# Recognizing the loops of ribosomal protein S6e with an antibody Fv

A protein surface made largely of loops poses a mixed chemical problem. Exposed backbone groups lie beside nonpolar and charged side chains, and a binder that displaces water from them must offer each a suitable partner. The target here, 30S ribosomal protein S6e from Candidatus Marsarchaeota, presented such a site to an antibody Fv. All structures and binding outcomes described here came from computation, and none was measured.

Target sequence: MVEFKIVVSYPDGKAETVIAKDKVATQLIGMKIGDVFDGSLIEKPGFEMVITGGSDSAGFPMVPFIQGGGLIRVLLRDKNGIARRVYRRGSLITESIVQINVKAKKKVEPNGN

Starting Fv: VH: QVQLQESGPGLVKPSETLSLTCTVSGFSVSLSWWHWVRQAPGKGLEWLGVITNLGYTQYNTPFTSRLTISVDTSKNQFSLKLSSVTAADTAVYYCAREYRSYFLHWGQGTLVTVSS VL: EIVLTQSPDFQSVTPKEKVTITCRASQSVLSILHWYQQKPDQSPKLLIKHATTLNSGIPSRFSGSGSGTDFTLTINSLEAEDAATYYCQQSYQAPLTFGQGTKLEIK

This is the structural model for those sequences.
Amino acid sequence: MVEFKIVVSYPDGKAETVIAKDKVATQLIGMKIGDVFDGSLIEKPGFEMVITGGSDSAGFPMVPFIQGGGLIRVLLRDKNGIARRVYRRGSLITESIVQINVKAKKKVEPNGN
Amino acid sequence: QVQLQESGPGLVKPSETLSLTCTVSGFSVSLSWWHWVRQAPGKGLEWLGVITNLGYTQYNTPFTSRLTISVDTSKNQFSLKLSSVTAADTAVYYCAREYRSYFLHWGQGTLVTVSS
Amino acid sequence: EIVLTQSPDFQSVTPKEKVTITCRASQSVLSILHWYQQKPDQSPKLLIKHATTLNSGIPSRFSGSGSGTDFTLTINSLEAEDAATYYCQQSYQAPLTFGQGTKLEIK
């Protein structure tokens, strides 16, 4: 029942959207902004995918500086320099997220570990 | 195999700074989220804070003014500094690696005693 | 802050009996709830991740259930080596919190 729209940005500037469902989507639960997964998970072998952000069903964006997946009011300055309390999702991918943004990096060598 | 090892002084005087280092082997410190968790003798586990693979930190509310977590990528280590300690800070301190929201790898723990 | 309340705090159990430990969250943590086992003088060990998923290498007598606010850890047939303290832990919202622990002893 879990489903994500994954927006993939490639090094050449092109983008595409991949739908992750069921088993694939479940493997993304618990990942966070900044995490890397193998592109083969979403049928894009040859790439590593870096999670850069996402949004929930209401459109509230995820931010990297909030631990967890909850919806939190944060103090941010707008374009006019005015500090306002706005809603943001934490950095953790949960069932509350509908879109995940990733940046594709072409694989060069296997990582050690 | 990923291994974590805490190190630092086991005895710290009140009002001084508790300083610990977690040495990571089998995994790059720049590729994960790293936590400190402590446990007072005979008590439960208490989360202290985290440093992300992007360098952001977040600390548990009672520690926001006293706690600093940092990373040294050249030594593959991350560290904890807790200033102005009291006897209440006596605990076993654990470093831990987070994977997909859970603490998958733990150090063995190191006891730090705060005593005159 | 999300408070996790475990029940019971302590239980003395006979081997081969079924043991149930509950964890109630003060607000929903979805499935972002984990269980750890800690034996004396050892670091915690991950048992169950994301409420229901058994961690690799953990015996099948352990299982987890629940979502939202009510969670259960079950040991289907207790063995002597299961004498330990058990903690639930949520990562849904910072600050990350643990339950107060449940200590199991062998009769």

Binder residues are labelled heavy or light and numbered sequentially along each chain, not by an antibody scheme. Each step made one mutation in the parent, the best design up to that point.

## The light-chain CDR-L2 and CDR-L3 loops

In step 1, mutating light histidine 50 to valine was predicted to diminish binding. The histidine, in CDR-L2, had rested against target Ile29, whereas valine found no lasting partner. Its short, branched side chain probably lacked the reach of the ring. The starting design remained the parent.

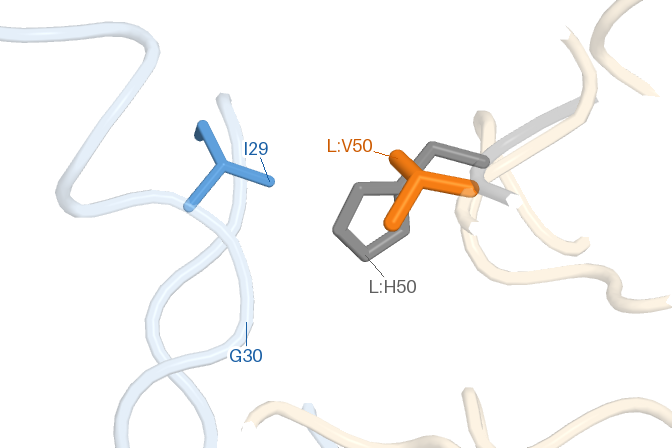
Light histidine 50 to valine beside target Ile29 and Gly30, with the old side chain gray, the new one orange and target residues blue. Throughout, dashed lines are the polar contacts of just the one model drawn; the description keeps to bonds found in a majority of the models.

In step 2, mutating light glutamine 93 to leucine was predicted to boost binding. Glutamine at this CDR-L3 position had lain against target Ile72, a strand residue. Leucine kept that contact and also met target Gly70. A hydrocarbon side chain plausibly suited the isoleucine better than an amide, which is costly to remove from water. Light Leu93 was carried forward.

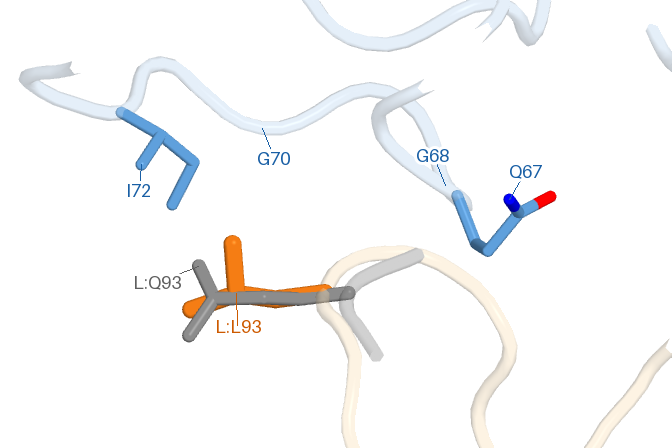
Light glutamine 93 to leucine, with target Gln67, Gly68, Gly70 and Ile72.

## The heavy-chain side of the site

Step 3, heavy tyrosine 56 to phenylalanine, scored level with the parent and was not kept. Both rings, projecting from CDR-H2, covered target Pro64 and Phe65, so the tyrosine hydroxyl appeared dispensable. Elsewhere, heavy Glu98 gained a hydrogen bond to target Gln67 without evident benefit.

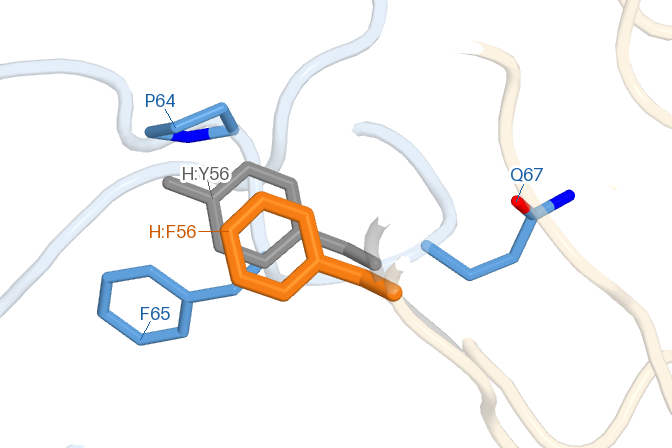
Heavy tyrosine 56 to phenylalanine, with target Pro64, Phe65 and Gln67.

Step 4 changed heavy glutamate 98 to glycine and gave a predicted loss. This CDR-H3 glutamate had lain alongside target Lys32 and formed a salt bridge with it. Glycine hardly reached the lysine, and a new backbone hydrogen bond from heavy Arg100 to that residue did not compensate. Losing the charge pair was the likely cause, although glycine may also have loosened the loop. Glutamate stayed.

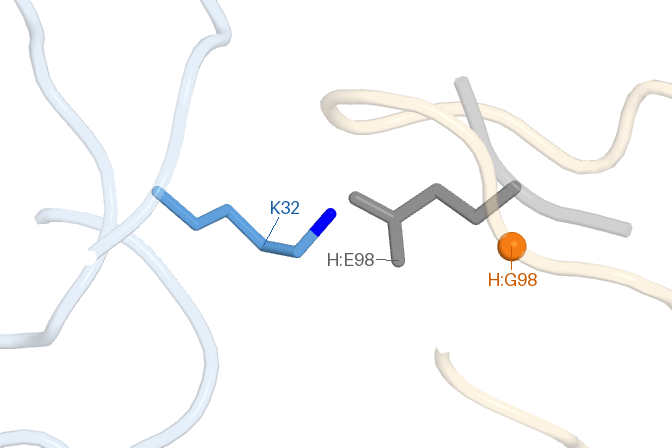
Heavy glutamate 98 to glycine, with target Lys32.

Heavy leucine 54 to aspartate, in step 5, left predicted binding about the same and was not adopted. The CDR-H2 leucine had touched target Ile33, while aspartate made no persistent contact. Heavy Glu98 also lost its packing against target Lys32, and heavy Arg100 gained a hydrogen bond to the backbone of target Ile29. Either these changes balanced or the leucine had contributed little.

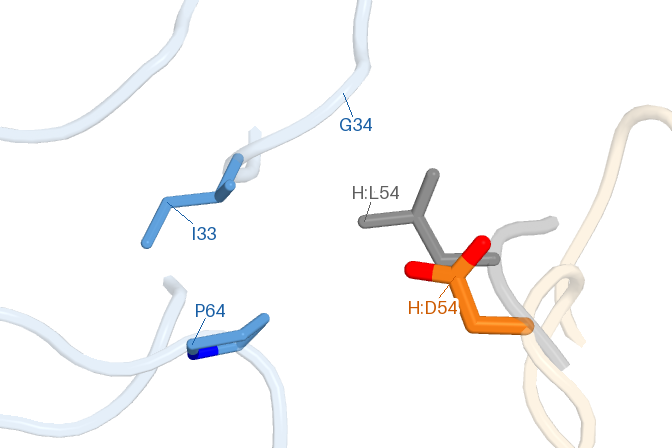
Heavy leucine 54 to aspartate, with target Ile33, Gly34 and Pro64.

## CDR-L1 and CDR-H3

Step 6, light isoleucine 32 to valine, made no appreciable difference to the score. From CDR-L1, isoleucine had spanned target Leu92 and Thr94; valine, one carbon smaller, held only the leucine. Target Glu95 lost its hydrogen bond with light Ser31 but gained contact with light Leu30. Modest trimming seemed tolerable, and the parent kept isoleucine.

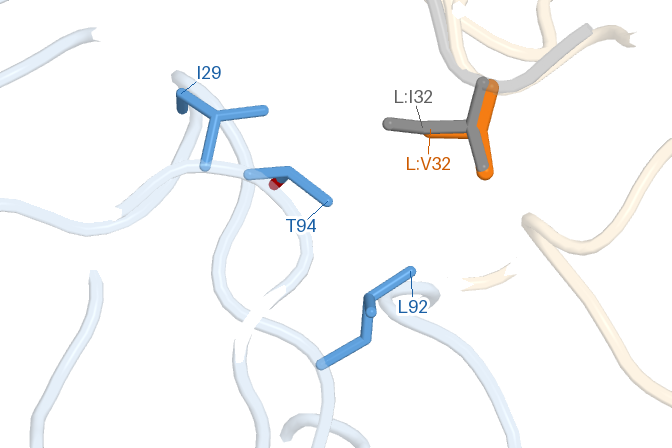
Light isoleucine 32 to valine, with target Ile29, Leu92 and Thr94.

The variant of step 7, light serine 31 to tyrosine, scored below the parent and was set aside. In CDR-L1, serine's hydrogen bond to target Glu95 gave way to packing against target Ile29 and Glu95, and heavy Ser101 gained a backbone hydrogen bond with target Gly30. However, light Tyr92 lost its hydrogen bond to target Arg89, and light Leu93 parted from target Ile72. Since the serine's bond had vanished harmlessly in step 6, disturbance of CDR-L3 by the bulky ring was the more plausible explanation.

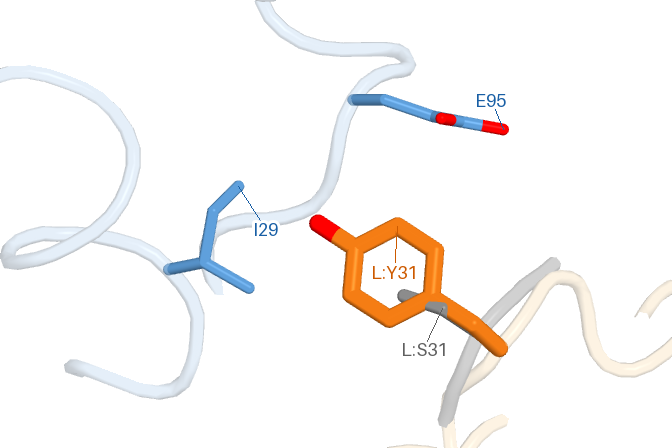
Light serine 31 to tyrosine, with target Ile29 and Glu95.

Step 8 changed heavy arginine 100 to lysine and gave a predicted gain. In CDR-H3, both cations donated a hydrogen bond to the backbone of target Gln27, a helical residue, and lay across target Gly30 and Met31. The local contacts therefore did not explain the gain. Further away, heavy Asn53 gained a hydrogen bond to the backbone of target Gly34, light Leu30 settled against target Thr94 and Glu95, and light Ser31 lost its bond to that glutamate. The slimmer lysine may have let the Fv seat differently, and it was carried forward.

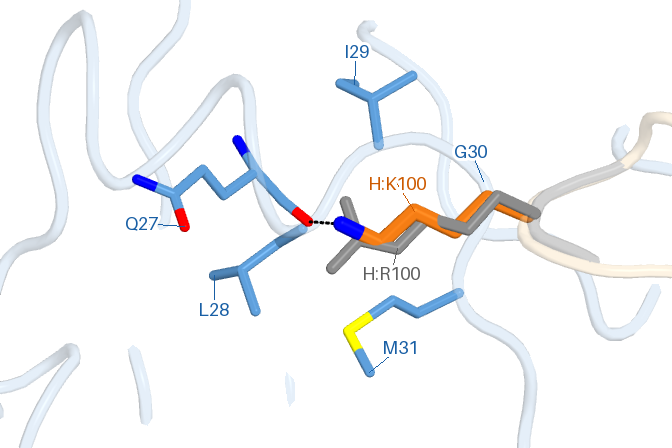
Heavy arginine 100 to lysine, with target Gln27, Leu28, Ile29, Gly30 and Met31.

With light isoleucine 32 to alanine, in step 9, the Fv was expected to be a far weaker binder. Isoleucine had bridged target Leu92 and Thr94, but the alanine variant could not be placed reliably on the target, so its contacts were unknown. Given that valine had been tolerated, a lone methyl group was probably too small to fill this space. Isoleucine stayed.

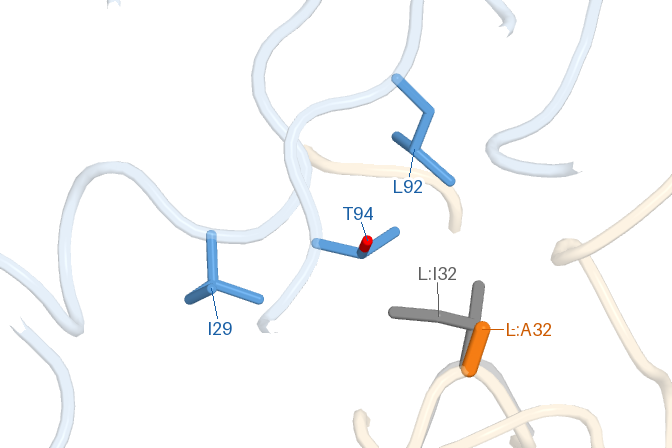
Light isoleucine 32 to alanine, with target Ile29, Leu92 and Thr94.

## CDR-H2 and the target backbone

Step 10, heavy valine 50 to tyrosine, was inferior by the score and was dropped. Valine had only grazed target Gln67, whereas tyrosine pressed against it and hydrogen-bonded to its backbone. Heavy Gln58 lost those same interactions, and heavy Leu54 lost target Ile33, although light Ser31 regained its bond to target Glu95. The large ring apparently displaced a neighbour that was already doing the same work.

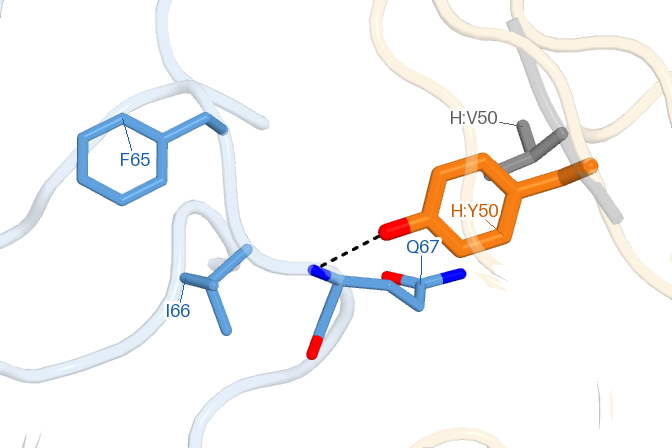
Heavy valine 50 to tyrosine, with target Phe65, Ile66 and Gln67.

In step 11, heavy asparagine 53 to serine was predicted to leave binding essentially unchanged. The asparagine had hydrogen-bonded to the backbone of target Gly34, while the shorter serine had no regular partner. The bond may have been worth little more than the bonds to water that it replaced. The parent retained asparagine.

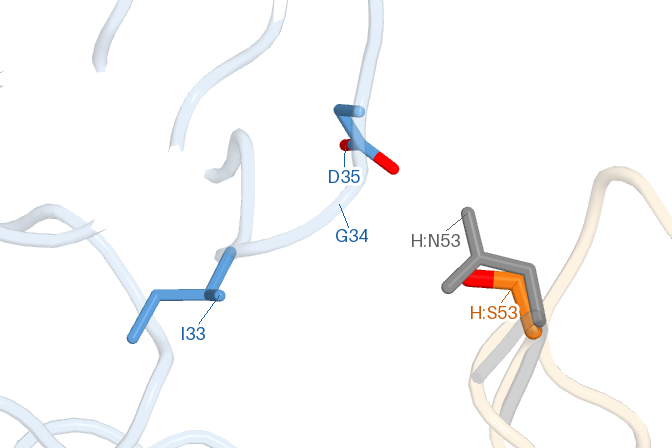
Heavy asparagine 53 to serine, with target Ile33, Gly34 and Asp35.

## The light chain around target Thr94

Light tyrosine 92 to phenylalanine, in step 12, scored about the same as the parent and was not retained. Both CDR-L3 residues made backbone-to-backbone hydrogen bonds with target Gly69 and Gly70, and nestled against those glycines and target Thr94. Removing the hydroxyl cost the hydrogen bond to target Arg89, and heavy Trp33 lost contact with target Ser91. The ring and main chain seemed to supply most of what this position offered.

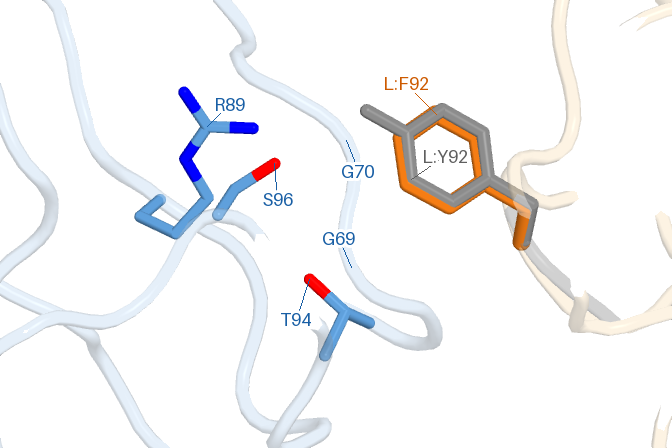
Light tyrosine 92 to phenylalanine, with target Gly69, Gly70, Arg89, Thr94 and Ser96.

Step 13, light leucine 30 to histidine, brought a predicted loss. The CDR-L1 leucine had fitted against target Thr94 and Glu95, but histidine only brushed target Glu95 and Ser96. A flat, polar ring was presumably a poorer match for the carbon portions of the threonine and glutamate. Leucine stayed.

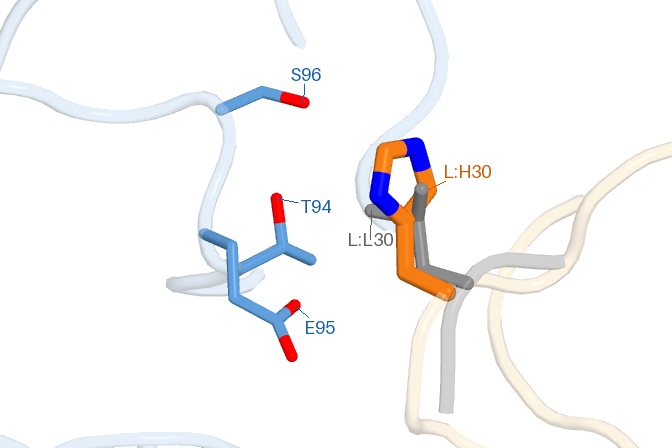
Light leucine 30 to histidine, with target Thr94, Glu95 and Ser96.

## Contacts with target Phe65 and Ile29

Step 14 changed heavy tyrosine 56 to leucine, with a neutral predicted effect. Leucine still met target Phe65 but no longer target Pro64. Heavy Trp33, Asn53 and Leu54 lost interactions with target Ser91, Gly34 and Ile33, respectively, while light Ser31 recovered its bond to target Glu95. Together with step 3, this suggested that a sizeable nonpolar group sufficed, aromatic or not. The parent was unchanged.

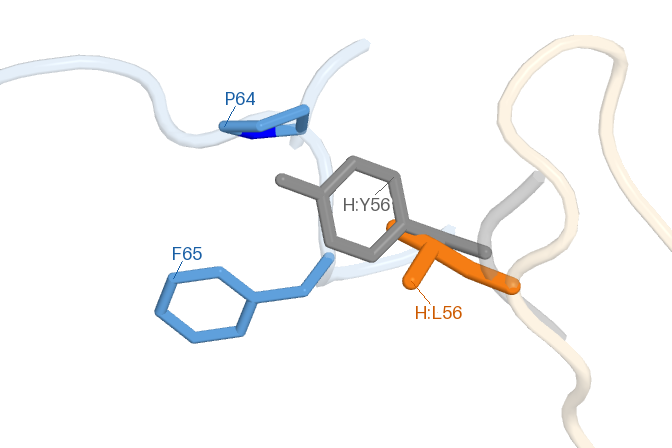
Heavy tyrosine 56 to leucine, with target Pro64 and Phe65.

In step 15, light histidine 50 to tyrosine scored on a par with the parent and was not kept. Histidine in this parent only skimmed target Ile29 and Gly30, and tyrosine sat more fully on the isoleucine. Heavy Val50 gained contact with target Gln67, but light Leu30 and Tyr92 left target Thr94, and heavy Trp33 left target Ser91. Either ring appeared adequate where valine had fallen short.

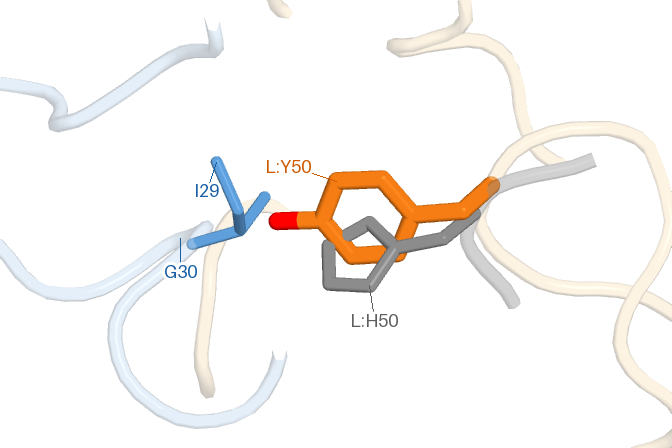
Light histidine 50 to tyrosine, with target Ile29 and Gly30.

## CDR-H1 and CDR-L1

Step 16, heavy tryptophan 33 to serine, produced a large predicted gain. The CDR-H1 tryptophan had lain against target Lys32, Gln67 and Ser91; serine instead hydrogen-bonded to the lysine. Heavy Val50 closed on target Gln67, and heavy Ser101 formed a backbone-to-backbone hydrogen bond with target Gly30. Light Leu96 lost contact with target Gln67, and heavy Glu98 lost its packing against target Lys32 while keeping the salt bridge.

The indole may have crowded the charged lysine and held nearby loops off the target, whereas a small hydroxyl offered both room and a polar partner. This one mutation could not separate the two effects. Heavy Ser33 was carried forward.

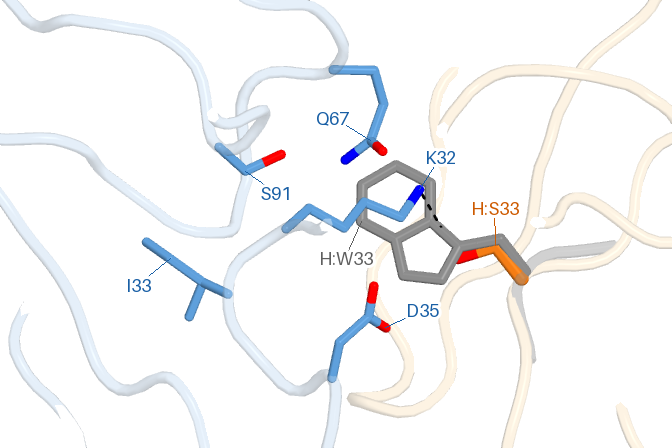
Heavy tryptophan 33 to serine, with target Lys32, Ile33, Asp35, Gln67 and Ser91.

Step 17, light isoleucine 32 to threonine, scored much like the parent, which kept isoleucine. Threonine made only glancing contact with target Leu92 and Thr94, where isoleucine had fitted closely. Isoleucine, valine and threonine all branch at the beta carbon and alanine does not, so size and shape seemed to matter more than a wholly nonpolar side chain.

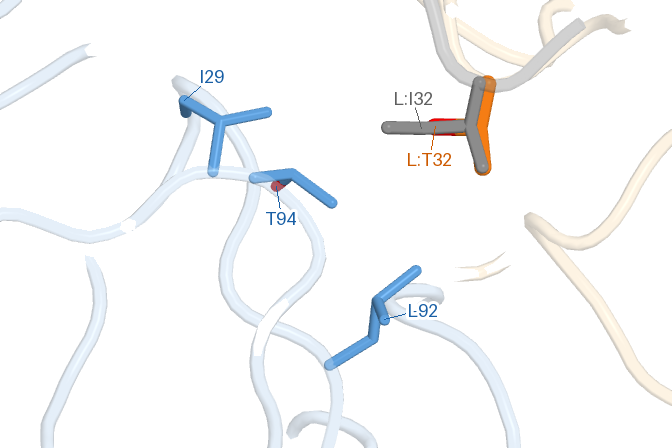
Light isoleucine 32 to threonine, with target Ile29, Leu92 and Thr94.

## The interface as a whole

The best design was that of step 16, combining light glutamine 93 to leucine, heavy arginine 100 to lysine and heavy tryptophan 33 to serine. It was expected to be a far stronger binder than the starting Fv, and its interface was modelled with confidence.

Final Fv: VH: QVQLQESGPGLVKPSETLSLTCTVSGFSVSLSSWHWVRQAPGKGLEWLGVITNLGYTQYNTPFTSRLTISVDTSKNQFSLKLSSVTAADTAVYYCAREYKSYFLHWGQGTLVTVSS VL: EIVLTQSPDFQSVTPKEKVTITCRASQSVLSILHWYQQKPDQSPKLLIKHATTLNSGIPSRFSGSGSGTDFTLTINSLEAEDAATYYCQQSYLAPLTFGQGTKLEIK

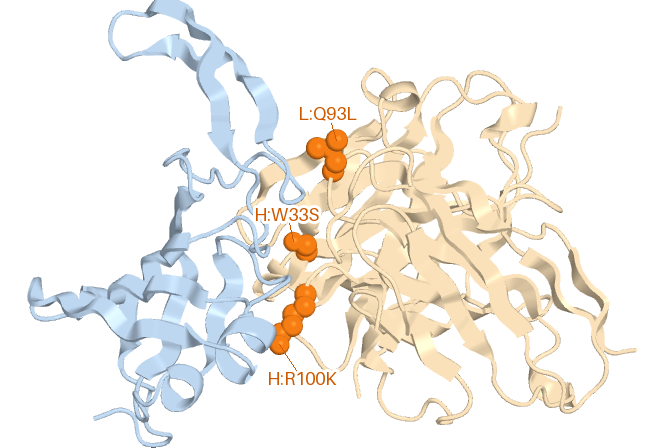
The final complex, with the target pale blue, the binder pale orange and the side chains that differ from the start as orange spheres.

On the heavy chain, the predictions favored an uncrowded, polar setting for target Lys32, with a small hydrogen-bonding residue at position 33 and a carboxylate at 98. They preferred lysine to arginine at heavy 100, beside the backbone of target Gln27.

On the light chain, they favored leucine at 93 against target Ile72, leucine at 30 against target Thr94 and Glu95, and a beta-branched residue at 32 near target Leu92. A ring served at light 50, beside target Ile29, and either tyrosine or phenylalanine served at light 92, whose backbone paired with target Gly69 and Gly70. Heavy 53, 54 and 56 tolerated the substitutions tried.

The predictions argued most strongly against tryptophan at heavy 33 and alanine at light 32. They also disfavored glycine at heavy 98, histidine at light 30, valine at light 50, and tyrosine at light 31 or heavy 50, where added bulk made new contacts at the expense of existing ones.